# Side-chain changes in a minibinder against a halobacterial MobA

The target was molybdopterin-guanine dinucleotide biosynthesis protein A (MobA) from Halobacteria, a protein of molybdenum cofactor biosynthesis. The site was built mostly from helices and loops, with hydrophobic side chains lying among many acidic ones.

Target sequence: MTGEDPPSYDTEELSDTLETDPRADPDVVGVVLAGGTSSRFGEANKLLADVDGESLVRHATRTLLRADLSAVVVVVGYEAESVRAVLSDLDVRVVTNPDYEDGLSTTVTTGLRAVGSADAVVFLPGDMPSVDPTTVEHLIDAYRAGVGTAIAAAYDGHRGNPVLFDRTHFDALRAVEGDVGGRPVFVASDDSALIDVPDPGVLMDIDTLEDLQ

The starting design was a helical minibinder of 68 residues: SEERYREAFEEFREALRRGDAGPFLRFRETPTFQSLKEEARAAFDASAFIQFIVELFEAQRAVKEARR

Folding the sequences together gives this model.
């Protein structure tokens, strides 16, 4: 356990740090966590809810597609065929998590299987439609600068999403169980950092049931 | 409805005037905010709700800037 709060950097501090780039050209893959949350009575899949004419999951996916990532994977589960359909024209690899009912950890593990030998992964929940692609780029820049190996976006001092993990964390991420994602791995890391961005979208999820961070 | 969002925004602005710590996080827990969230969910359309949240953060940021 590392103990206290990770260091936090704003975008000006990060810009100064980029002049020293120990990771010249990392292979970073984006993963949209769209496994879904509910097999419960009657509930429509929130990832298909509309924002300005497009579904939540499509917004999240396009955020990653607009960033400097080597590939984008979308992990689907609940109502997978419907979610695949709204992504069918996008340049993404869609993979199905058949175990989505067992918790968010299974969606994370499915995504890690798809990223292969990547240097790092950026996770973005599929129900977060308002993250700016520049936020994703700030995380990648922090990673390239050697700021940390577990790097989360933050707004106004509050940790949010997306979160980047170097491959050194992949085994720990695979070991997480239940309805928990990367948060325990981030909190436990000695080498974590927050990037404080001017993007409040990093705190904007639609489903309050996911407040169990 | 626009009127409900306007009324909710004024409730939030009053919290900002009182200097409450963590005003968005506290406002998010209010029945007012939760009611608007449930309406967006039931309508299967979150456009107005997302824009409302953006306006809350903008107002919060503006107050912090003015206090500098």
């Amino acid at each position: 356990m590392t103990g206290e709060d990770p260091p936090s950097y704003d975008t000006e501090e990060l810009s100064d740090t980029l002049e020293t780039d120990p990771r010249a050209d990392p292979d970073v893959v984006g993963v949209v966590l769209a496994g879904g949350t509910s097999s419960r009575f009657g509930e429509a899949n929130k990832l298909l809810a509309d924002v300005d004419g497009e579904s939540l999951v499509r917004h999240a996916t396009r955020t990653l597609l607009r960033a400097d990532l080597s590939a984008v994977v979308v992990v689907v589960g609940y109502e997978a065929e419907s979610v695949r359909a709204v992504l069918s024209d996008l340049d993404v690899r869609v993979v199905t998590n058949p175990d989505y009912e067992d918790g968010l950890s299974t969606t994370v593990t499915t995504g890690l299987r798809a990223v292969g030998s990547a240097d790092a992964v950026v996770f973005l929940p599929g129900d977060m439609p308002s993250v700016d692609p520049t936020t994703v780029e700030h995380l990648i820049d922090a990673y390239r600068a050697g700021v940390g190996t577990a790097i989360a976006a933050a707004y106004d001092g509050h940790r949010g999403n997306p979160v980047l993990f170097d491959r050194t964390h992949f085994d720990a991420l695979r070991a997480v169980e239940g309805d928990v994602g990367g948060r325990p791995v981030f909190v436990a890391s000695d080498d974590s950092a927050l990037i404080d961005v001017p993007d409040p979208g990093v705190l904007m999820d639609i489903d309050t049931l996911e407040d169990l961070q | 409805s626009e009127e409900r969002y306007r009324e909710a925004f004024e409730e939030f602005r009053e919290a900002l005037r009182r200097g409450d710590a963590g005003p968005f996080l506290r406002f998010r827990e209010t029945p007012t905010f939760q009611s608007l969230k449930e309406e967006a969910r039931a309508a299967f359309d979150a456009s107005a709700f997302i824009q409302f949240i953006v306006e809350l953060f903008e107002a919060q940021r503006a107050v912090k800037e003015a206090r500098r």

All structures were computed, and so was every verdict on whether a change strengthened binding, weakened it or left it alone; nothing was measured. Each candidate was made from the best design so far, called the template, and compared with it. All changes were in the binder.

## 1. D45E

D45E, in the loop before helix 4, ranked worse than the starting design. Glutamate kept the negative charge and added a methylene group. Neither design could be placed reliably on the target, so there were no contacts to explain the difference.

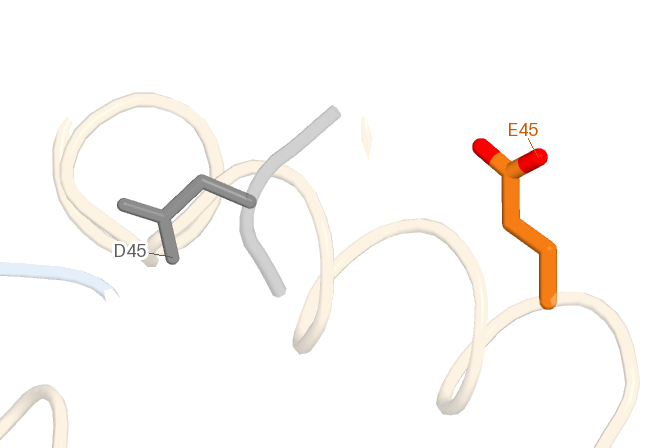
D45E with the old binder laid onto the new pose, the old side chain gray and the new one orange; target residues, blue in close-ups, are too distant to be drawn here. Each close-up shows one of several predicted models, with close polar atoms joined by dashes; a bond that most other predictions lack is treated as absent in the text.

## 2. K37R and A46L

Pairing K37R in helix 3 with A46L at the start of helix 4 lowered predicted affinity. One change preserved a positive charge and the other added hydrophobic bulk. The binder still had no well-defined position, and the two effects could not be separated.

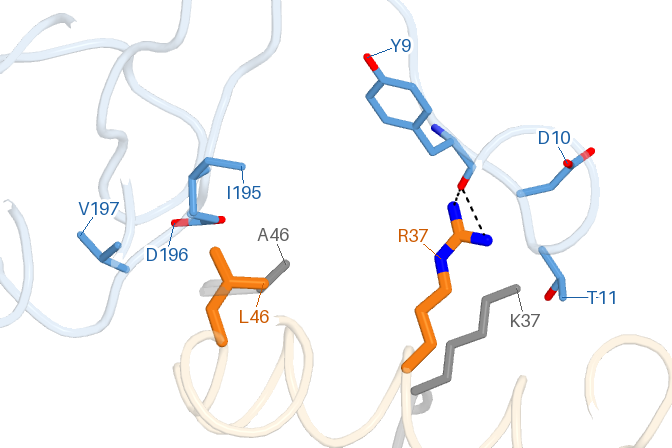
K37R and A46L with the old binder laid onto the new pose, showing target Y9, D10, T11, I195, D196 and V197.

## 3. L25E

L25E, in helix 2, was expected to enhance affinity, and this candidate became the template. The binder now took up a defined position on the target, although E25 itself only grazed target H158. So marginal a contact hardly explained the gain. Perhaps a charged side chain suited this position better than leucine, whose hydrophobic surface could have encouraged competing arrangements.

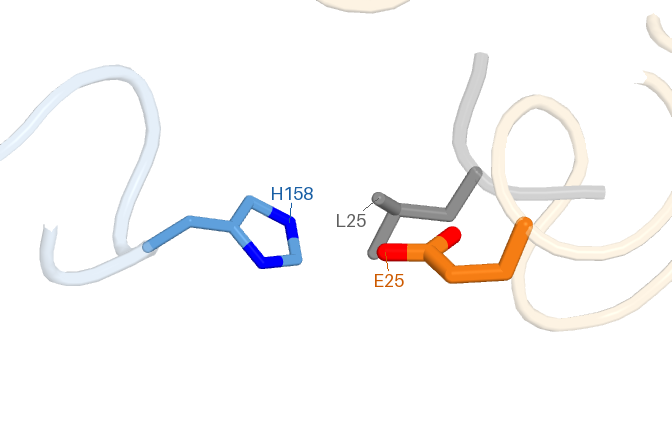
L25E beside target H158.

## 4. S47Q

Predicted affinity was far lower with S47Q, near the start of helix 4. Serine had made a hydrogen bond to the backbone of target D52, and with glutamine the binder's placement became uncertain. Glutamine can also form hydrogen bonds, but its polar group sits farther from the main chain, probably too far for such a close approach.

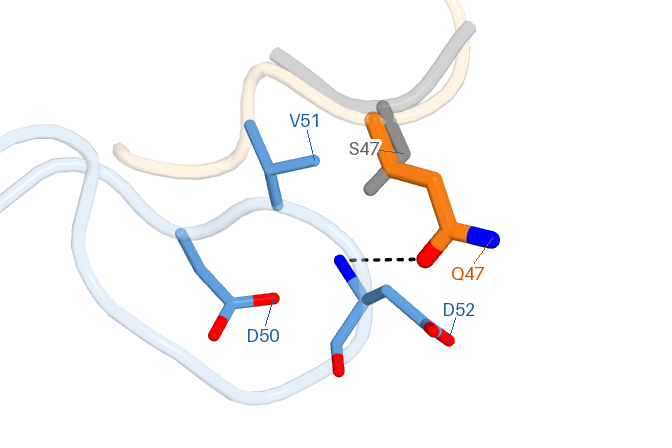
S47Q with target D50, V51 and D52.

## 5. S47H and R61Q

The candidate carrying S47H and R61Q, both in helix 4, ranked far worse. In the template, binder S47 bonded to the backbone of target D52, while binder R61 lay against target Y155 and D156. The variant had no dependable docking arrangement. Histidine may have been too large, as suspected for glutamine at position 47, but the shorter side chain at 61 could also have contributed.

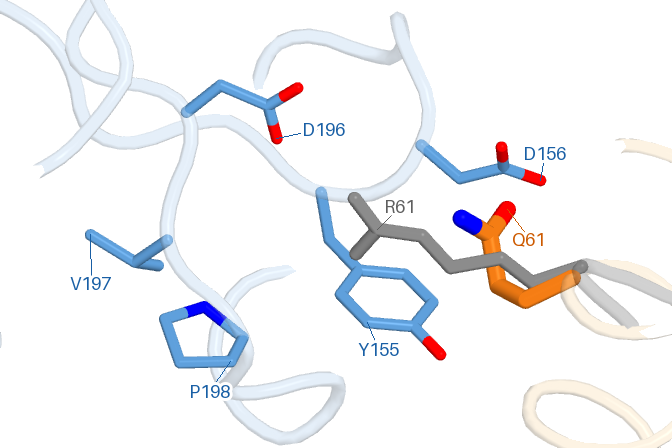
R61Q with the variant laid onto the template's pose, showing target Y155, D156, D196, V197 and P198.

## 6. F44G and A48L

With F44G in the loop and A48L in helix 4, the design was expected to be a much weaker binder. The phenylalanine had rested against target A44, N45, L48 and A49, and its backbone had hydrogen-bonded to that of target D50. Binder A48 had no consistent partner. The variant could not be positioned with confidence, and losing the ring seemed the likelier cause, though the pair did not isolate it.

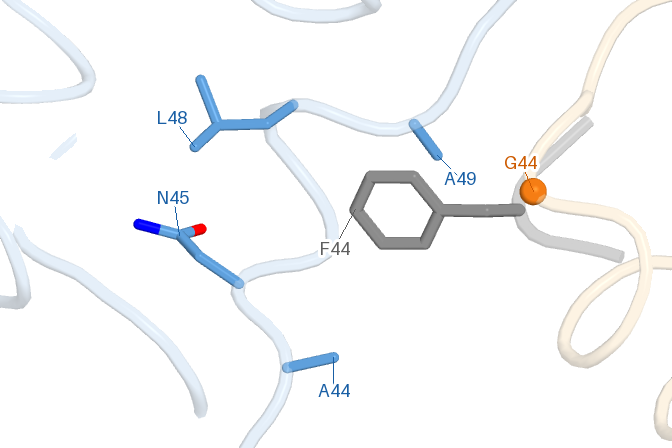
F44G with the variant laid onto the template's pose, showing target A44, N45, L48 and A49.

## 7. K37A

K37A, in helix 3, ranked better and was carried forward with L25E. Lysine had only brushed target I206 and D207, and alanine made no lasting contact. The gains appeared elsewhere: binder R41 now met target R40 and F41, and binder F44 also reached target F41. Removing a long, flexible side chain that contributed little may have let its neighbours settle closer.

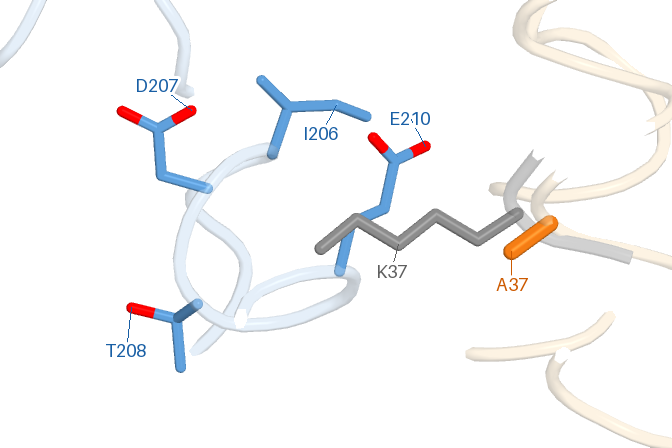
K37A with target I206, D207, T208 and E210.

## 8. D45E

On the new template, the loop change D45E was expected to reduce affinity sharply. Aspartate had sat against target D50 despite their shared negative charge, and with glutamate the complex was no longer well defined. The longer side chain did nothing to remove that charge, but the contacts did not show why it was so much worse.

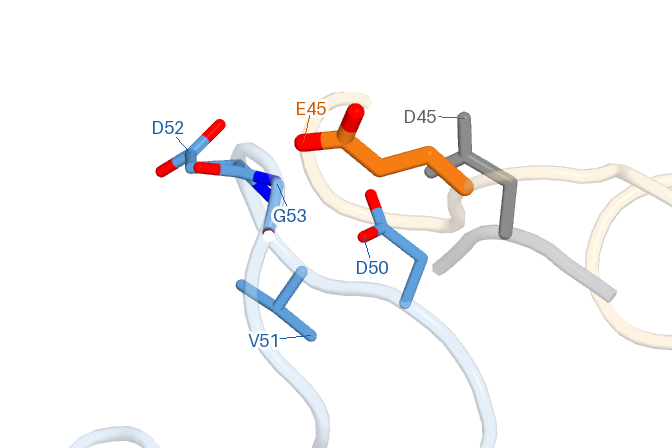
D45E with the variant laid onto the template's pose, showing target D50, V51, D52 and G53.

## 9. F49H

F49H, in helix 4, gave a far lower predicted affinity. The phenylalanine had made no persistent contact with the target, yet the binder lost its defined placement without it. Interface contacts did not explain this. The ring may have supported the binder's own helical packing, a job for which the smaller, more polar histidine is less suited.

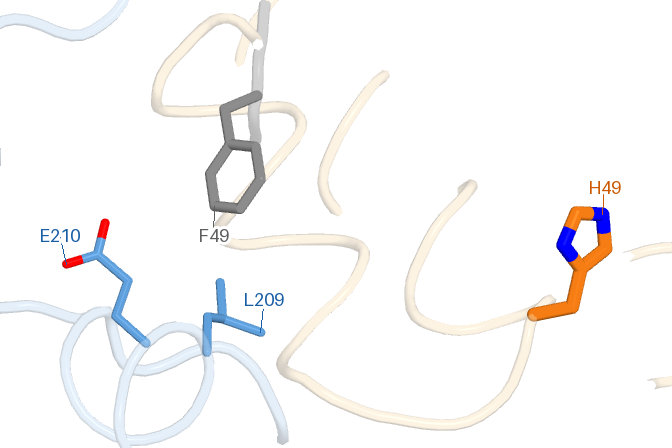
F49H with the variant laid onto the template's pose, showing target L209 and E210.

## 10. D45Q

The loop change D45Q ranked far worse than the template. Glutamine stayed against target D50 and removed the close pairing of like charges, while binder S47 gained a hydrogen bond to target D52. Both effects looked favorable, so the contacts left the result unexplained. Relieving an apparent repulsion was not enough to improve the design.

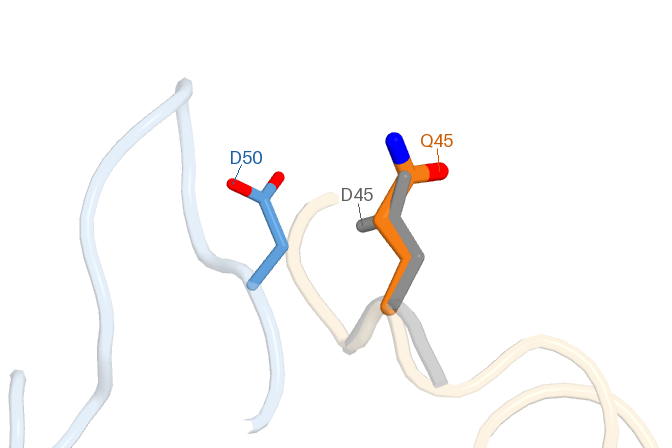
D45Q beside target D50.

## 11. D45E and A46Y

Predicted affinity was higher when D45E was combined with A46Y, where the loop entered helix 4, and both changes joined the template. Binder E45 remained against target D50, with the like charges still close. Alanine at 46 had offered only a main-chain hydrogen bond to the backbone of target D50. Tyrosine kept that bond, fitted against target A49, I206 and E210, and hydrogen-bonded to that glutamate. A ring tipped with a hydroxyl was a plausible match for a hydrophobic patch with an acidic edge.

Nearby contacts rearranged as well. Binder R41 exchanged target R40 and F41 for target E210, binder F44 exchanged target F41 for target K46, and binder Q34 reached target L212. Since D45E alone had ranked far worse on the same template, the gain pointed to the tyrosine. Whether E45 helped once Y46 was present remained open.

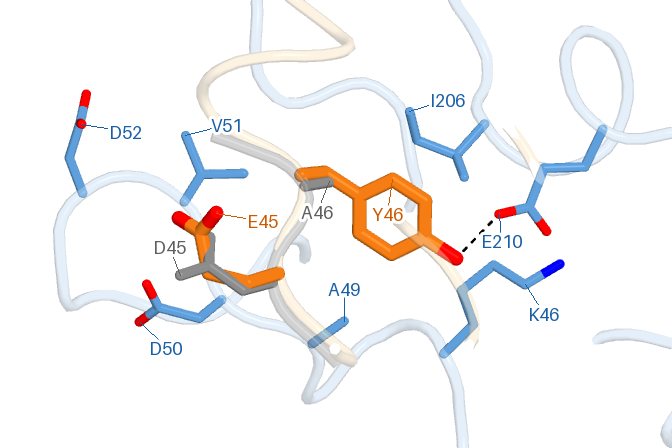
A46Y and D45E with target K46, A49, D50, V51, D52, I206 and E210.

## 12. E45D and S47Q

Reverting the loop with E45D while introducing S47Q in helix 4 was expected to give a much weaker binder. In the template, binder E45 touched target D50, and binder S47 hydrogen-bonded to both the backbone and the side chain of target D52. No reliable arrangement emerged for the variant. S47Q alone had been very costly in candidate 4 and could have accounted for this result, so the pair said little about the reversion.

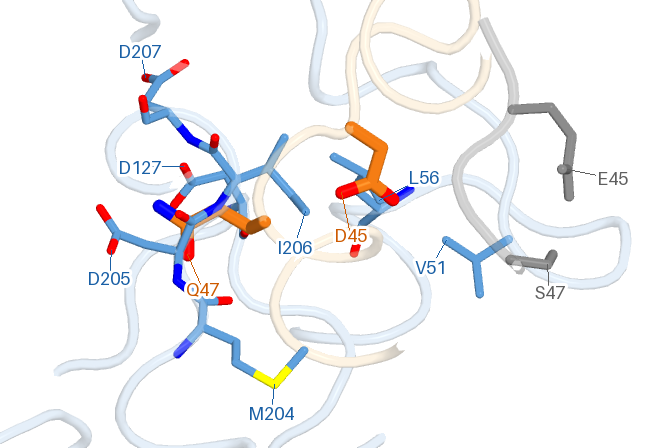
S47Q and E45D with the variant laid onto the template's pose, showing target V51, L56, D127 and M204 through D207.

## 13. V54W

V54W, in the middle of helix 4, ranked far worse. Valine had nestled against target P200 and M204. Tryptophan kept contact with target M204 but otherwise met target V51, D52 and P129, with the binder docked differently. The indole was probably too bulky for the space that valine had filled, and its new contacts did not compensate.

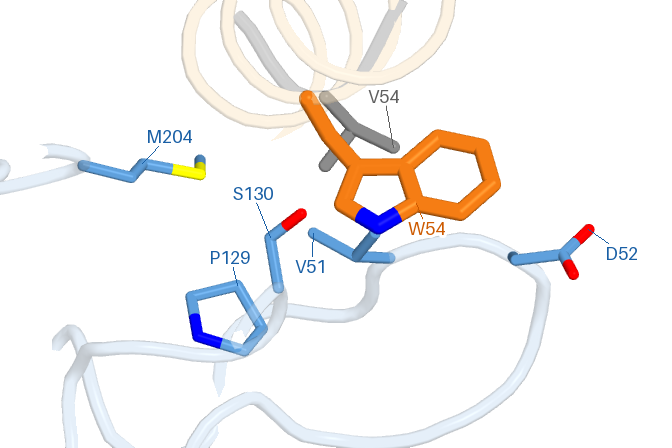
V54W with the old binder laid onto the new pose, showing target V51, D52, P129, S130 and M204.

## 14. A37L and K64Q

Together, A37L in helix 3 and K64Q late in helix 4 were expected to reduce affinity. Leucine made fuller contact with target E210 than alanine had, but glutamine replaced the lysine's salt bridge to target D156 with a glancing touch. Binder I50 gained contact with target P129, and binder R61 bonded to the backbone of target V197. Meanwhile, binder Y46 and I53 lost their packing against target E210 and L209, respectively. Either the missing charge pair or crowding by leucine near the tyrosine could have been responsible.

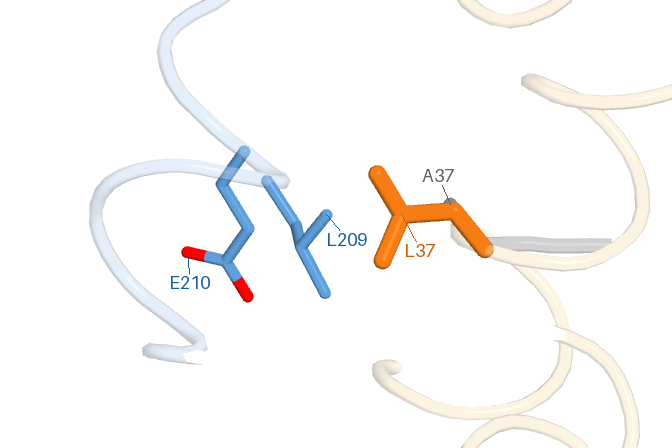
A37L with target L209 and E210.

## 15. F44R and R61W

Predicted affinity was much lower with F44R in the loop and R61W in helix 4. Arginine at 44 formed a salt bridge with target E43, but gave up the phenylalanine's broad packing and its backbone bond to target D50. Tryptophan at 61 lay against target Y155 and P200, losing the contact with target D156 and the salt bridge to target D196.

The binder shifted, and its Y46 and S47 found new contacts while its R28, Q34 and R41 lost theirs near the target's C terminus. Both changes removed substantial interactions, so neither could be blamed alone.

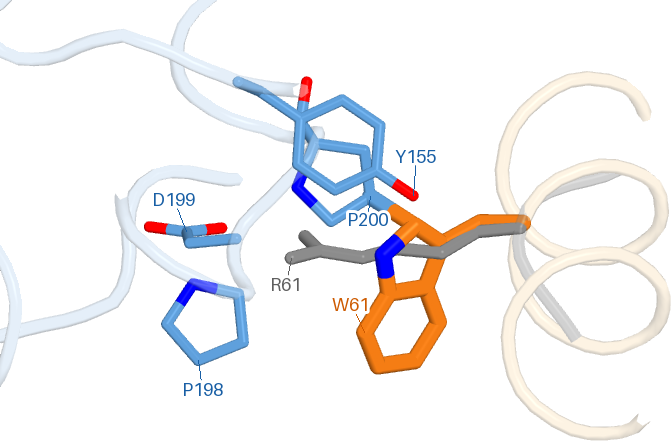
R61W with the old binder laid onto the new pose, showing target Y155, P198, D199 and P200.

## 16. E58M

E58M, in helix 4, ranked worse. Glutamate had only skimmed target Y155, and methionine made similarly faint contact with target Y155 and P200. Next door, the backbone of binder F57 lost its hydrogen bond to target Y155. The added hydrophobic surface apparently found too little to cover to make up for that loss.

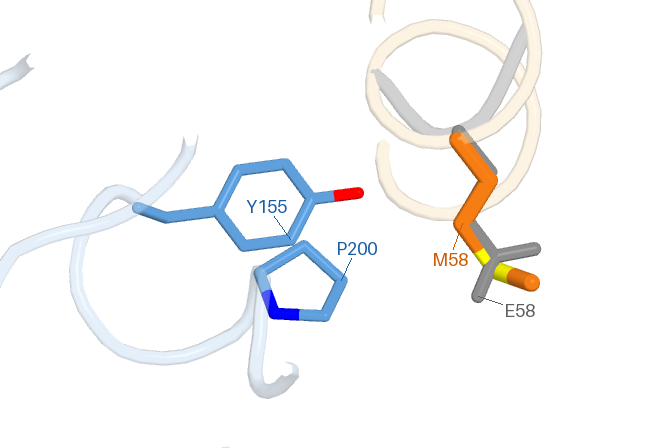
E58M with target Y155 and P200.

## 17. F44G

On its own, the loop change F44G was expected to reduce affinity greatly. Phenylalanine had covered target A44, N45, K46, L48 and A49 while bonding through its backbone to target D50. With glycine, the binder had no clear position. This supported the reading of candidate 6: the ring probably anchored the loop, whereas glycine offered no side chain and more backbone freedom.

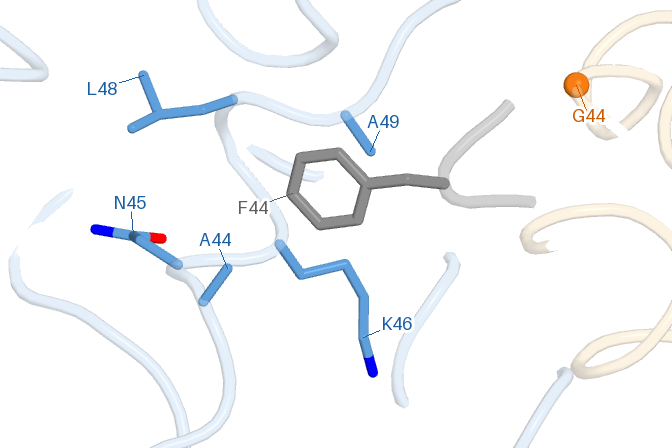
F44G with the variant laid onto the template's pose, showing target A44, N45, K46, L48 and A49.

## The final design and the target's preferences

Candidate 11 was the best overall. It carried L25E, K37A, D45E and A46Y, ranked far better than the start, and had a confidently predicted interface.

Final sequence: SEERYREAFEEFREALRRGDAGPFERFRETPTFQSLAEEARAAFEYSAFIQFIVELFEAQRAVKEARR

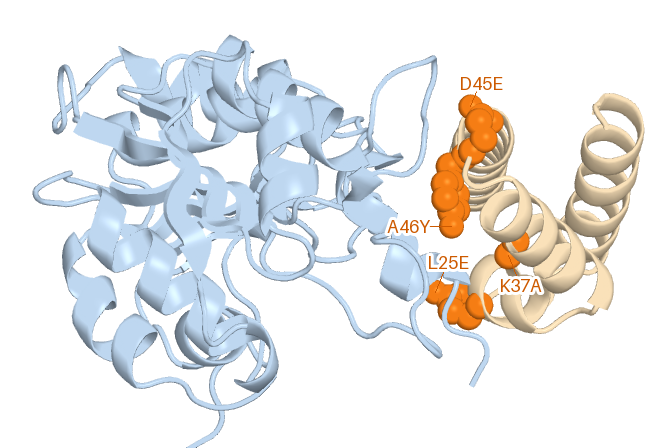
The whole final complex, with the target pale blue, the binder pale orange and the side chains that differ from the start shown as orange spheres.

The predictions favored a close fit where the binder's loop entered helix 4. That meant phenylalanine at 44, tyrosine at 46, backbone hydrogen bonds from both to target D50, and a small hydroxyl side chain at 47 facing target D52. Position 45 depended on context, since glutamate appeared in an improved design only alongside Y46.

Along helix 4, binder I50, I53, V54 and F57 formed a hydrophobic face around target M204. Of these, only V54 was varied, and the compact valine was much preferred to tryptophan. Farther on, binder R61 and K64 paired with target D196 and D156, suggesting a need for positive charge there, although neither was changed alone. Binder F24, R28, Q34 and R41 completed the interface at the target's C-terminal end. Away from the main contacts, the predictions favored glutamate at 25 and 58, alanine at 37 and phenylalanine at 49.

They argued against removing the ring at binder position 44, enlarging 47 or 54, and neutralizing 45 with glutamine merely because it sat beside another acid.